# Side-chain swaps in a nanobody against an ArsC family protein

The target was an ArsC family protein from Cardiobacterium.

Target sequence: MKLYGIPTCDSVRKARRILDQRGAHYQYIDLRQNPPDDALLRDWFARFGSALVNKRSTTYREHKAAVLAAEAAGDDALIALLHKYPTLIKRPVISRDDDVWLGLNVPPLQSP

Starting nanobody, numbered sequentially along the chain: EVQLVESGGGVVQPGGSLRLSCAASGFTSPPLYMYWYRQAAGIERELIASIAISGKAEYVDSVKGRFTISRDNSENTMYLQMNSLRAEDTGLYYCTAIEANFLPGGVGARRYWGQGTLVTVSS

Predicted complex (target, then binder):
């Protein structure tokens, strides 16, 4: 299981606490230090579309015009913007096998 | 239940052609993207082509100009026309698609795989 996020994000800290307290085995991946490659971003975008964009982030507020332009220009433009600004990606992203989840209200963070 | 069933594989000589089909069932709406992967013996599965619900297709360089992906959204079926086949095209061909979960507060998505259809290009 992989958990993607930013270490200073409250949602990511909460997700890690839940998994650590459960004794779950997972790999933590920092989106700034290890940004997703193009294939991974395209997979996430195919799954979530524009829901992948964190519209509550400071990065979104600073670059809102660019995000809106990229959404109008199409998928390739938006994916390019996510490469440039990984902090636009909504957090956490959790992957296990063929499944990917976005946010805190997701099965991997709930009791079995 | 989501199912993906591939067909159309077989044995063909170099330079020959095959047409693969993937019948999708159990999706609540047509998948936004459908994909063909292939796996040669001893190698990881590789993406070879994708098609959006709009019909926009993308290909890896090794198949560009030889393979054509298409889909029929009314029949929920995807196709791969393979021309100018080469020995290195030999492998197990998989159809795949994603079912996205749109529940509030958290979003999940699962990729589904078919069983594969075997393509053998023999010289």

All structures and binding outcomes here were computed predictions, not measurements.

## 1. Tyr33Asn, Pro104Ala and Arg110Ile

With the starting design as the baseline, Tyr33Asn, Pro104Ala and Arg110Ile together lowered predicted affinity. In CDR1, Tyr33 had rested against target Ala46 and hydrogen-bonded to Asp75; asparagine only bonded to the Ala46 backbone. In CDR3, Ile110 touched target Asp99 and Trp101 but could not replace arginine's salt bridge to Asp99, and neighbouring Arg111 lost its bonds to target Asp43 and Asp98. New backbone hydrogen bonds, including Ala104 to target Asn105, did not compensate. The start remained the running best.

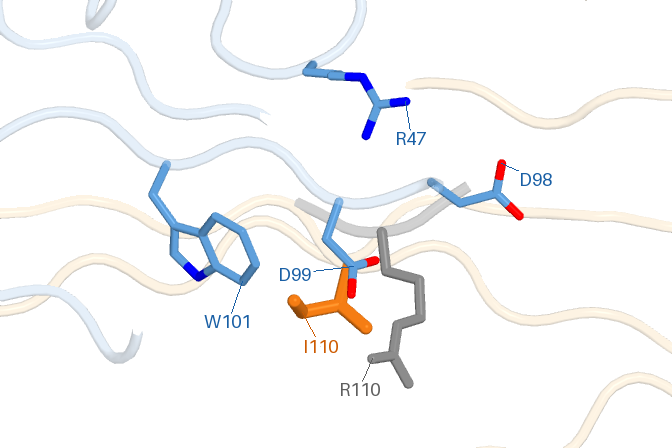
Arg110Ile, with the old side chain in gray, the new in orange, and target Arg47, Asp98, Asp99 and Trp101 in blue. Only one of the repeated predictions is pictured each time, with dashes for its possible hydrogen bonds; only those that persist from model to model count as bonds in the text.

## 2. Arg111His

What Arg111His did to predicted binding was leave it about as it was. Histidine kept the backbone hydrogen bond to target Asp98, while shedding both a salt bridge with Asp43 and a like-charge approach to Arg47. The loss and the relief may have cancelled. The swap was not kept.

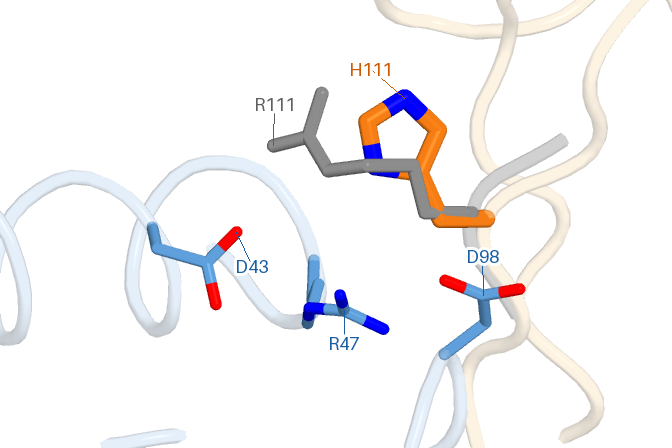
Arg111His beside target Asp43, Arg47 and Asp98.

## 3. Ile98Val, Ala109Phe and Arg111His

When Ile98Val, Ala109Phe and Arg111His were introduced, modelled binding weakened greatly. This CDR3 mutant could not be placed reliably on the target. Previously, Ile98 had lain against target Ala46 and Arg47, and Ala109 against Arg47 and Phe48. Since His111 alone was tolerated, suspicion fell on the other swaps, especially a large ring replacing a methyl group.

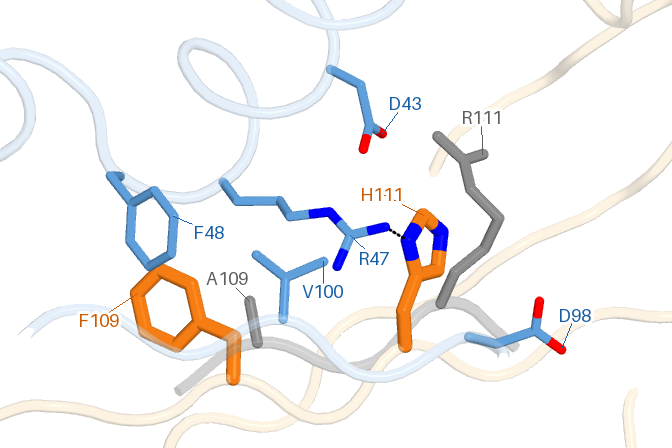
Ala109Phe and Arg111His with target Asp43, Arg47, Phe48, Asp98 and Val100.

## 4. Ala100Pro

Introducing Ala100Pro left predicted affinity essentially unchanged. This CDR3 alanine had only grazed target Arg47, and proline made no lasting contact, so little seemed to be at stake. Alanine stayed.

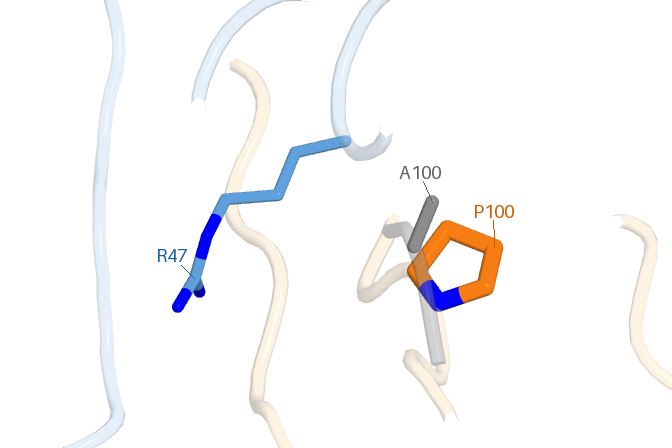
Ala100Pro near target Arg47.

## 5. Pro104Leu, Gly108Glu and Ala109Ile

Against the running best, Pro104Leu, Gly108Glu and Ala109Ile sharply lowered predicted affinity, and no dependable complex emerged. Pro104 and Gly108 had made only light contact, whereas the Ala109 backbone had hydrogen-bonded to target Arg47 and Val100. A branched side chain might have pushed that backbone away, although this mutant could not separate the swaps.

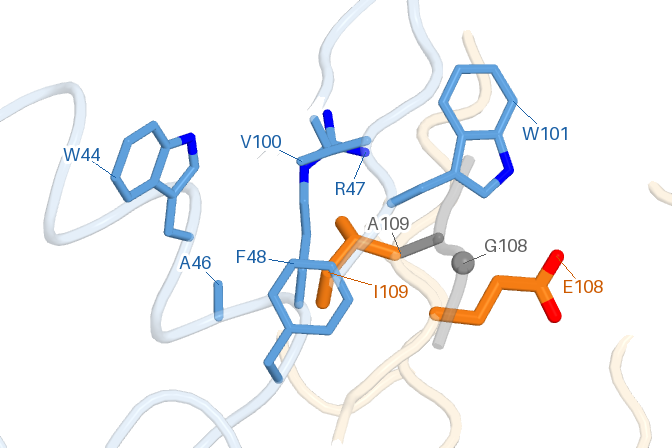
Ala109Ile and Gly108Glu, overlaid on the earlier design's pose, with target Arg47, Phe48, Val100 and Trp101.

## 6. Arg111Asp

The predicted effect of Arg111Asp was to weaken binding, and the mutant's placement was uncertain. Arginine had paired with target Asp43, but histidine had given up that bridge without penalty. The likelier problem was adding a negative charge near target Asp43 and Asp98.

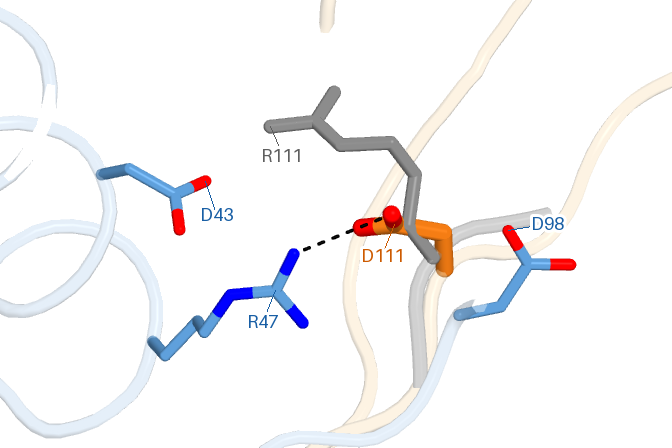
Arg111Asp among target Asp43, Arg47 and Asp98.

## 7. Pro104Glu

With Pro104Glu in the binder, computed binding stayed about the same. Proline had brushed target Asn105, and the mutant formed backbone hydrogen bonds to it through Glu104 and Gly105. The new charge found no partner, and the extra bonds brought no evident benefit. The swap was set aside.

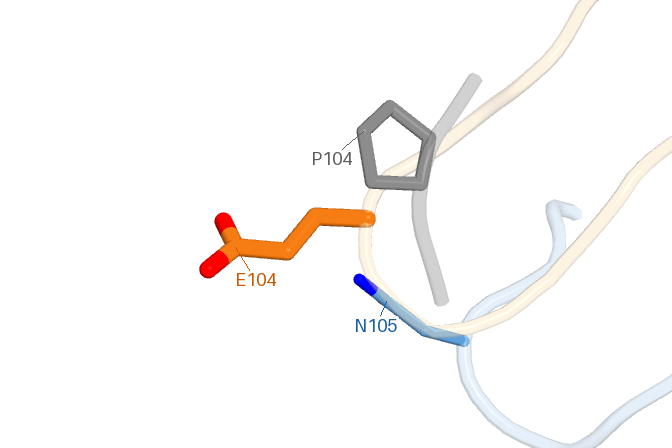
Pro104Glu next to target Asn105.

## 8. Val107Ala, Gly108Met and Arg111Asp

Introducing Val107Ala, Gly108Met and Arg111Asp decreased predicted affinity. In CDR3, Val107 had nestled against target Phe48 and Leu102; alanine kept the backbone bond to Leu102 but packed only against Phe48. Met108 reached target Trp101 and Pro107. Asp111 gained a salt bridge with target Arg47 but sat near the like-charged Asp98, and binder Ala109 lost its hydrogen bond to Arg47. Asp111 had already been unfavorable alone, so it plausibly contributed.

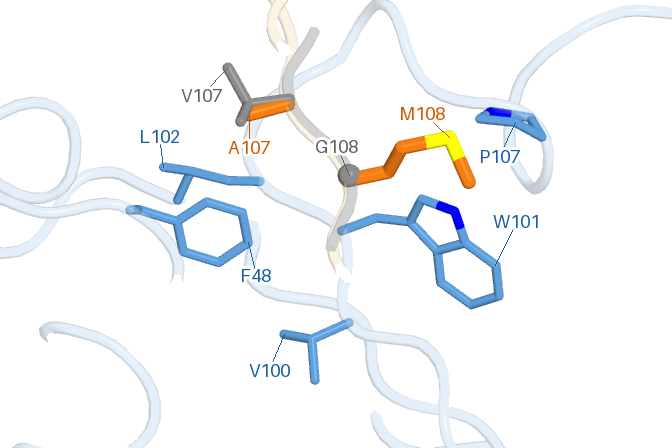
Val107Ala and Gly108Met with target Phe48, Trp101, Leu102 and Pro107.

## 9. Arg110Lys

Relative to the running best, Arg110Lys lowered predicted affinity and left the binding geometry unresolved. Arginine had both packed against target Asp99 and formed a salt bridge with it. Lysine preserved the charge, which suggested that arginine's reach or its flat guanidinium group also mattered.

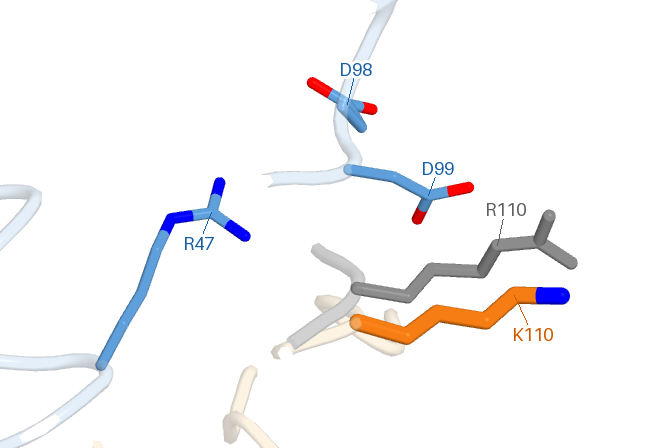
Arg110Lys beside target Arg47, Asp98 and Asp99.

## 10. Ile98Leu, Gly108Pro and Arg110Trp

What Ile98Leu, Gly108Pro and Arg110Trp did to modelled binding was weaken it severely. Without a trustworthy structure, the reasons could only be inferred. Tryptophan could not form a salt bridge with target Asp99, proline may have distorted the backbone between the hydrogen-bonded binder residues 107 and 109, and leucine reshaped the side chain facing target Ala46 and Arg47.

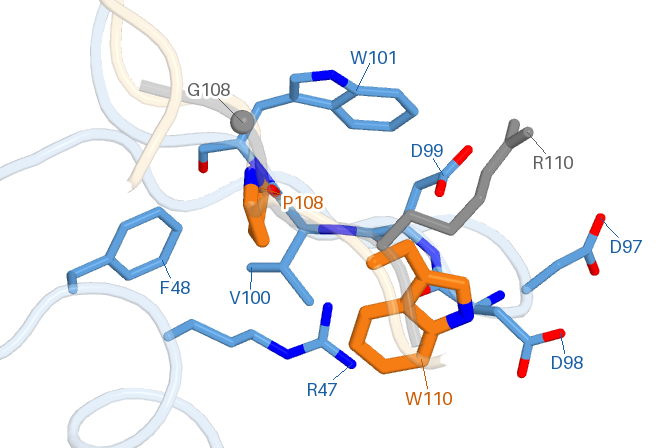
Arg110Trp and Gly108Pro, overlaid on the earlier design's pose, with target Phe48, Asp98, Asp99, Val100 and Trp101.

## 11. Ala109Ile

When Ala109Ile was introduced alone, predicted binding weakened greatly, with no reliable placement. Alanine's methyl group had fitted against target Arg47 and Phe48 while its backbone paired with Val100. So close an approach apparently left no room for isoleucine, and this swap alone could have accounted for mutant 5.

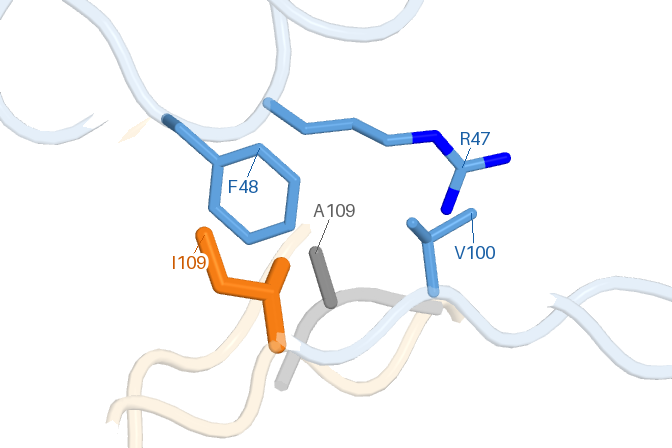
Ala109Ile with target Arg47, Phe48 and Val100.

## 12. Gly108Leu

Introducing Gly108Leu increased predicted affinity, and this mutant became the running best. Glycine had skimmed target Phe48, Val100 and Trp101, whereas leucine laid a nonpolar side chain against Trp101 and Pro107. Binder Phe102 also met target Phe48, and binder Gly105 bonded to the backbone of target Leu104 and Asn105. Those bonds had appeared in mutant 2 without benefit, so added packing or a less flexible backbone seemed the better explanation.

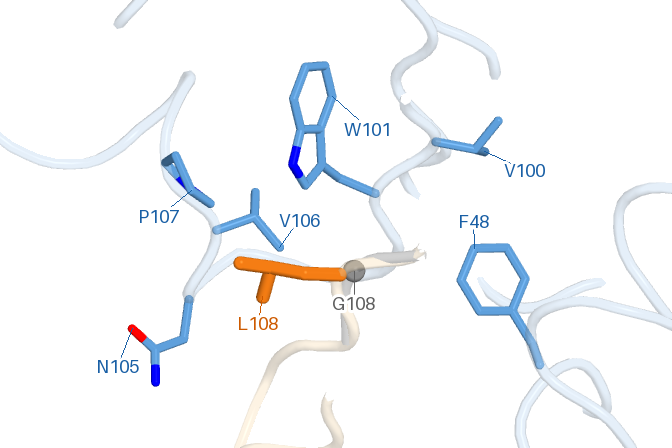
Gly108Leu near target Phe48, Val100, Trp101 and Pro107.

## 13. Tyr33Ile

With the new running best as the baseline, Tyr33Ile lowered predicted affinity. Tyrosine had touched target Phe45 and Ala46 and hydrogen-bonded to Asp75, but isoleucine retained only the Ala46 contact. The site appeared to suit a long aromatic side chain with a polar tip.

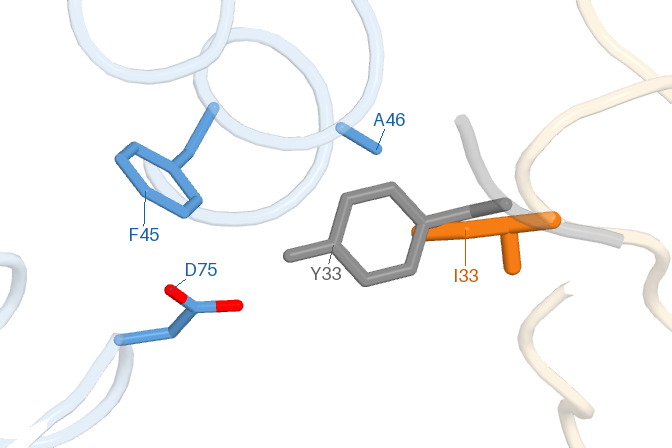
Tyr33Ile beside target Phe45, Ala46 and Asp75.

## 14. Val107Ile

The effect of Val107Ile was to leave predicted binding much as it was. Isoleucine preserved valine's contacts with target Phe48 and Leu102, including the backbone bond, so the hydrophobic patch seemed to accept an extra carbon. Binder Trp113 gained a hydrogen bond to target Asp98, but the mutant was not carried forward.

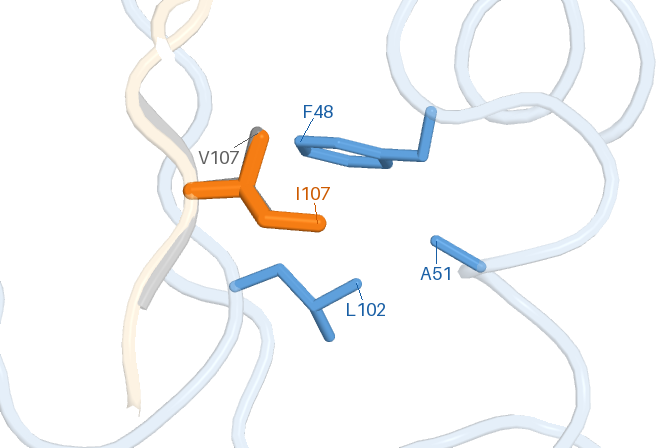
Val107Ile with target Phe48, Ala51 and Leu102.

## 15. Leu108Ala

When Leu108Ala was introduced, predicted binding improved, giving a new running best. The contacts did not explain this: leucine had packed against target Trp101 and Pro107, while alanine merely brushed them and Val100. Perhaps both residues steadied the backbone relative to glycine, and alanine did so with less crowding.

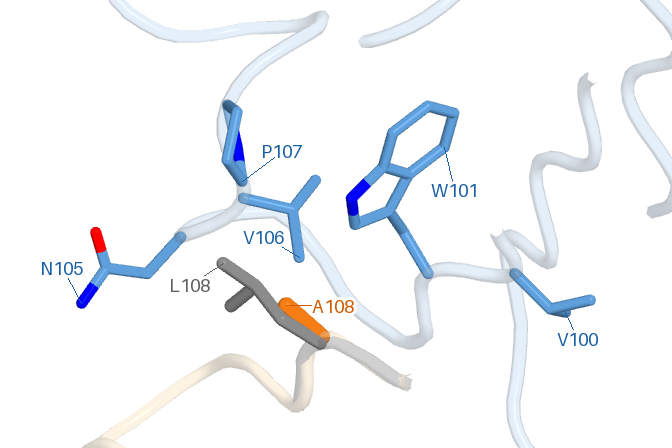
Leu108Ala near target Val100, Trp101 and Pro107.

## 16. Ala108Ser, Ala109Val and Arg110Ser

Introducing Ala108Ser, Ala109Val and Arg110Ser decreased predicted affinity steeply and yielded no credible complex. Valine, like isoleucine, probably crowded target Arg47 and Phe48, and Ser110 lacked the charge to pair with target Asp99. The effect of Ser108, at a position of light contact, could not be separated.

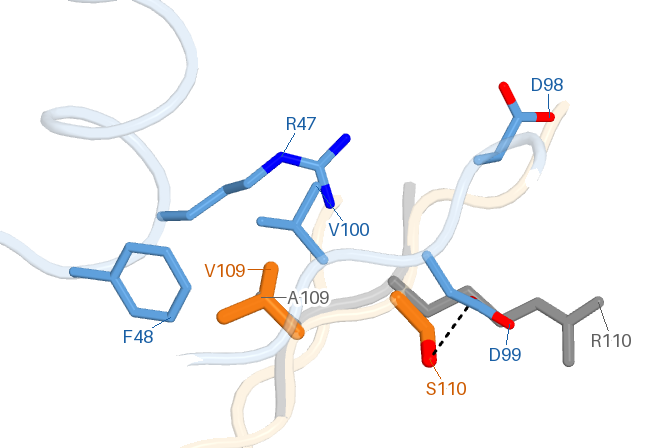
Ala109Val and Arg110Ser with target Arg47, Phe48, Asp99 and Val100.

## 17. Pro30Val, Ile98Arg and Val107Ile

Compared with the running best, Pro30Val, Ile98Arg and Val107Ile raised predicted affinity, and all were kept. Arg98 preserved the packing against target Ala46 and Arg47 and added a salt bridge to Asp43, despite Arg47's nearby positive charge. Binder Arg111 switched its bridge from target Asp43 to Asp98, and CDR2 Lys56 paired with target Asp76.

Position 30 in CDR1 made no stable contact before or after, and Ile107 repeated valine's contacts. The new charge pairing was therefore a plausible cause, though no mutant isolated Ile98Arg.

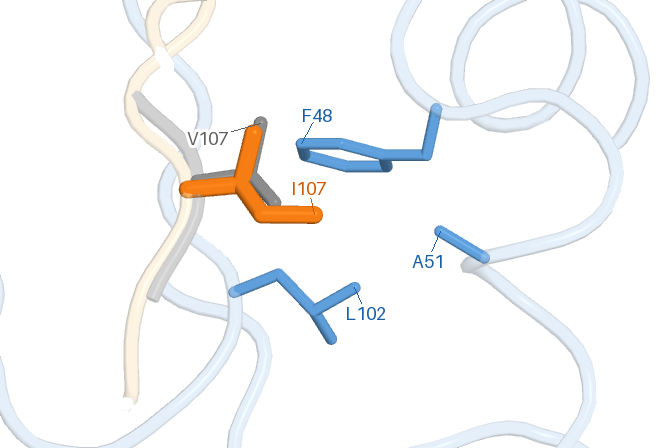
Val107Ile beside target Phe48, Ala51 and Leu102.

## 18. Glu58Asp, Gly105Ala and Ile107His

What Glu58Asp, Gly105Ala and Ile107His did to predicted binding was weaken it drastically, leaving no convincing placement. Polar histidine may have suited target Phe48 and Leu102 poorly, and alanine may have disfavored the shape that let Gly105 bond to target Leu104 and Asn105. In CDR2, Asp58 retained the negative charge that had sat near target Asp76.

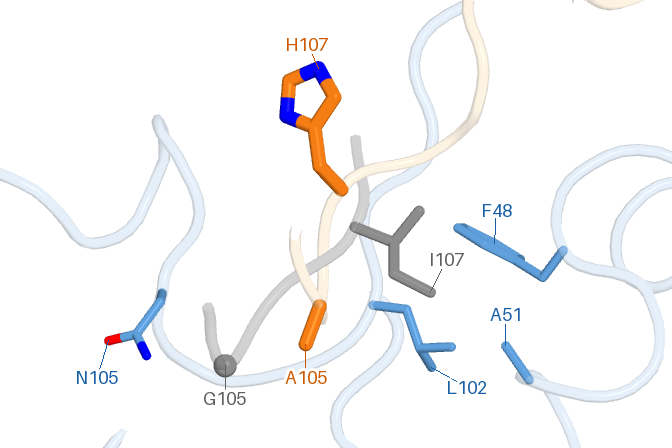
Ile107His and Gly105Ala with target Phe48, Ala51, Leu102 and Asn105.

## 19. Glu99His

With Glu99His in the binder, predicted binding weakened, and the swap was dropped. Neither side chain at this CDR3 position touched the target consistently, so the contacts offered no explanation.

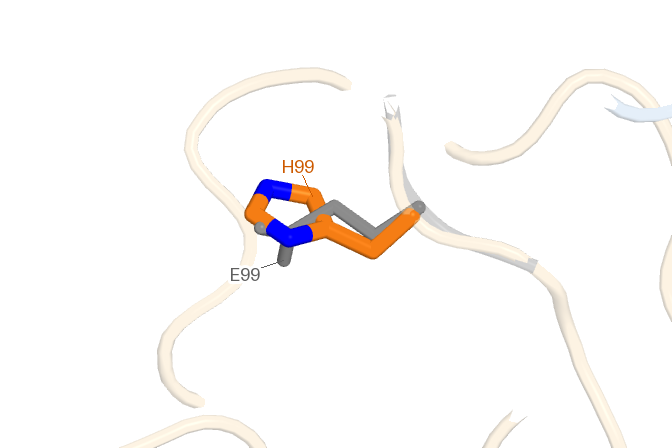
Glu99His, with no target residue close enough to be drawn.

## The overall best and what the predictions favored

Mutant 17 was the overall best, with far better predicted binding than the start and a confidently modelled interface. It carried Pro30Val, Ile98Arg, Val107Ile and Gly108Ala.

Final sequence: EVQLVESGGGVVQPGGSLRLSCAASGFTSVPLYMYWYRQAAGIERELIASIAISGKAEYVDSVKGRFTISRDNSENTMYLQMNSLRAEDTGLYYCTAREANFLPGGIAARRYWGQGTLVTVSS

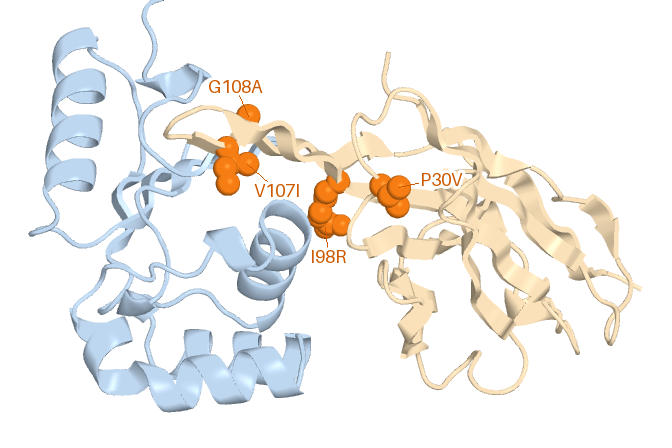
The whole final complex, with the target in pale blue, the binder in pale orange and side chains that differ from the start as orange spheres.

The predictions favored a CDR3 lying backbone to backbone along the target's Asp98 to Asn105 stretch, held through binder positions 105, 107, 109 and 111. The preferred binder had valine or isoleucine at 107 against target Phe48 and Leu102, alanine ahead of leucine and glycine at 108, and a small alanine at 109. Around that core, binder Arg98, Arg110, Arg111 and Lys56 met target Asp43, Asp99, Asp98 and Asp76 respectively, while binder Tyr33 reached target Asp75.

The clearest thing to avoid was bulk at binder position 109. The predictions also disfavored aspartate at 111 and the tested replacements of Tyr33, Glu99 and Arg110, even when lysine preserved the arginine's charge.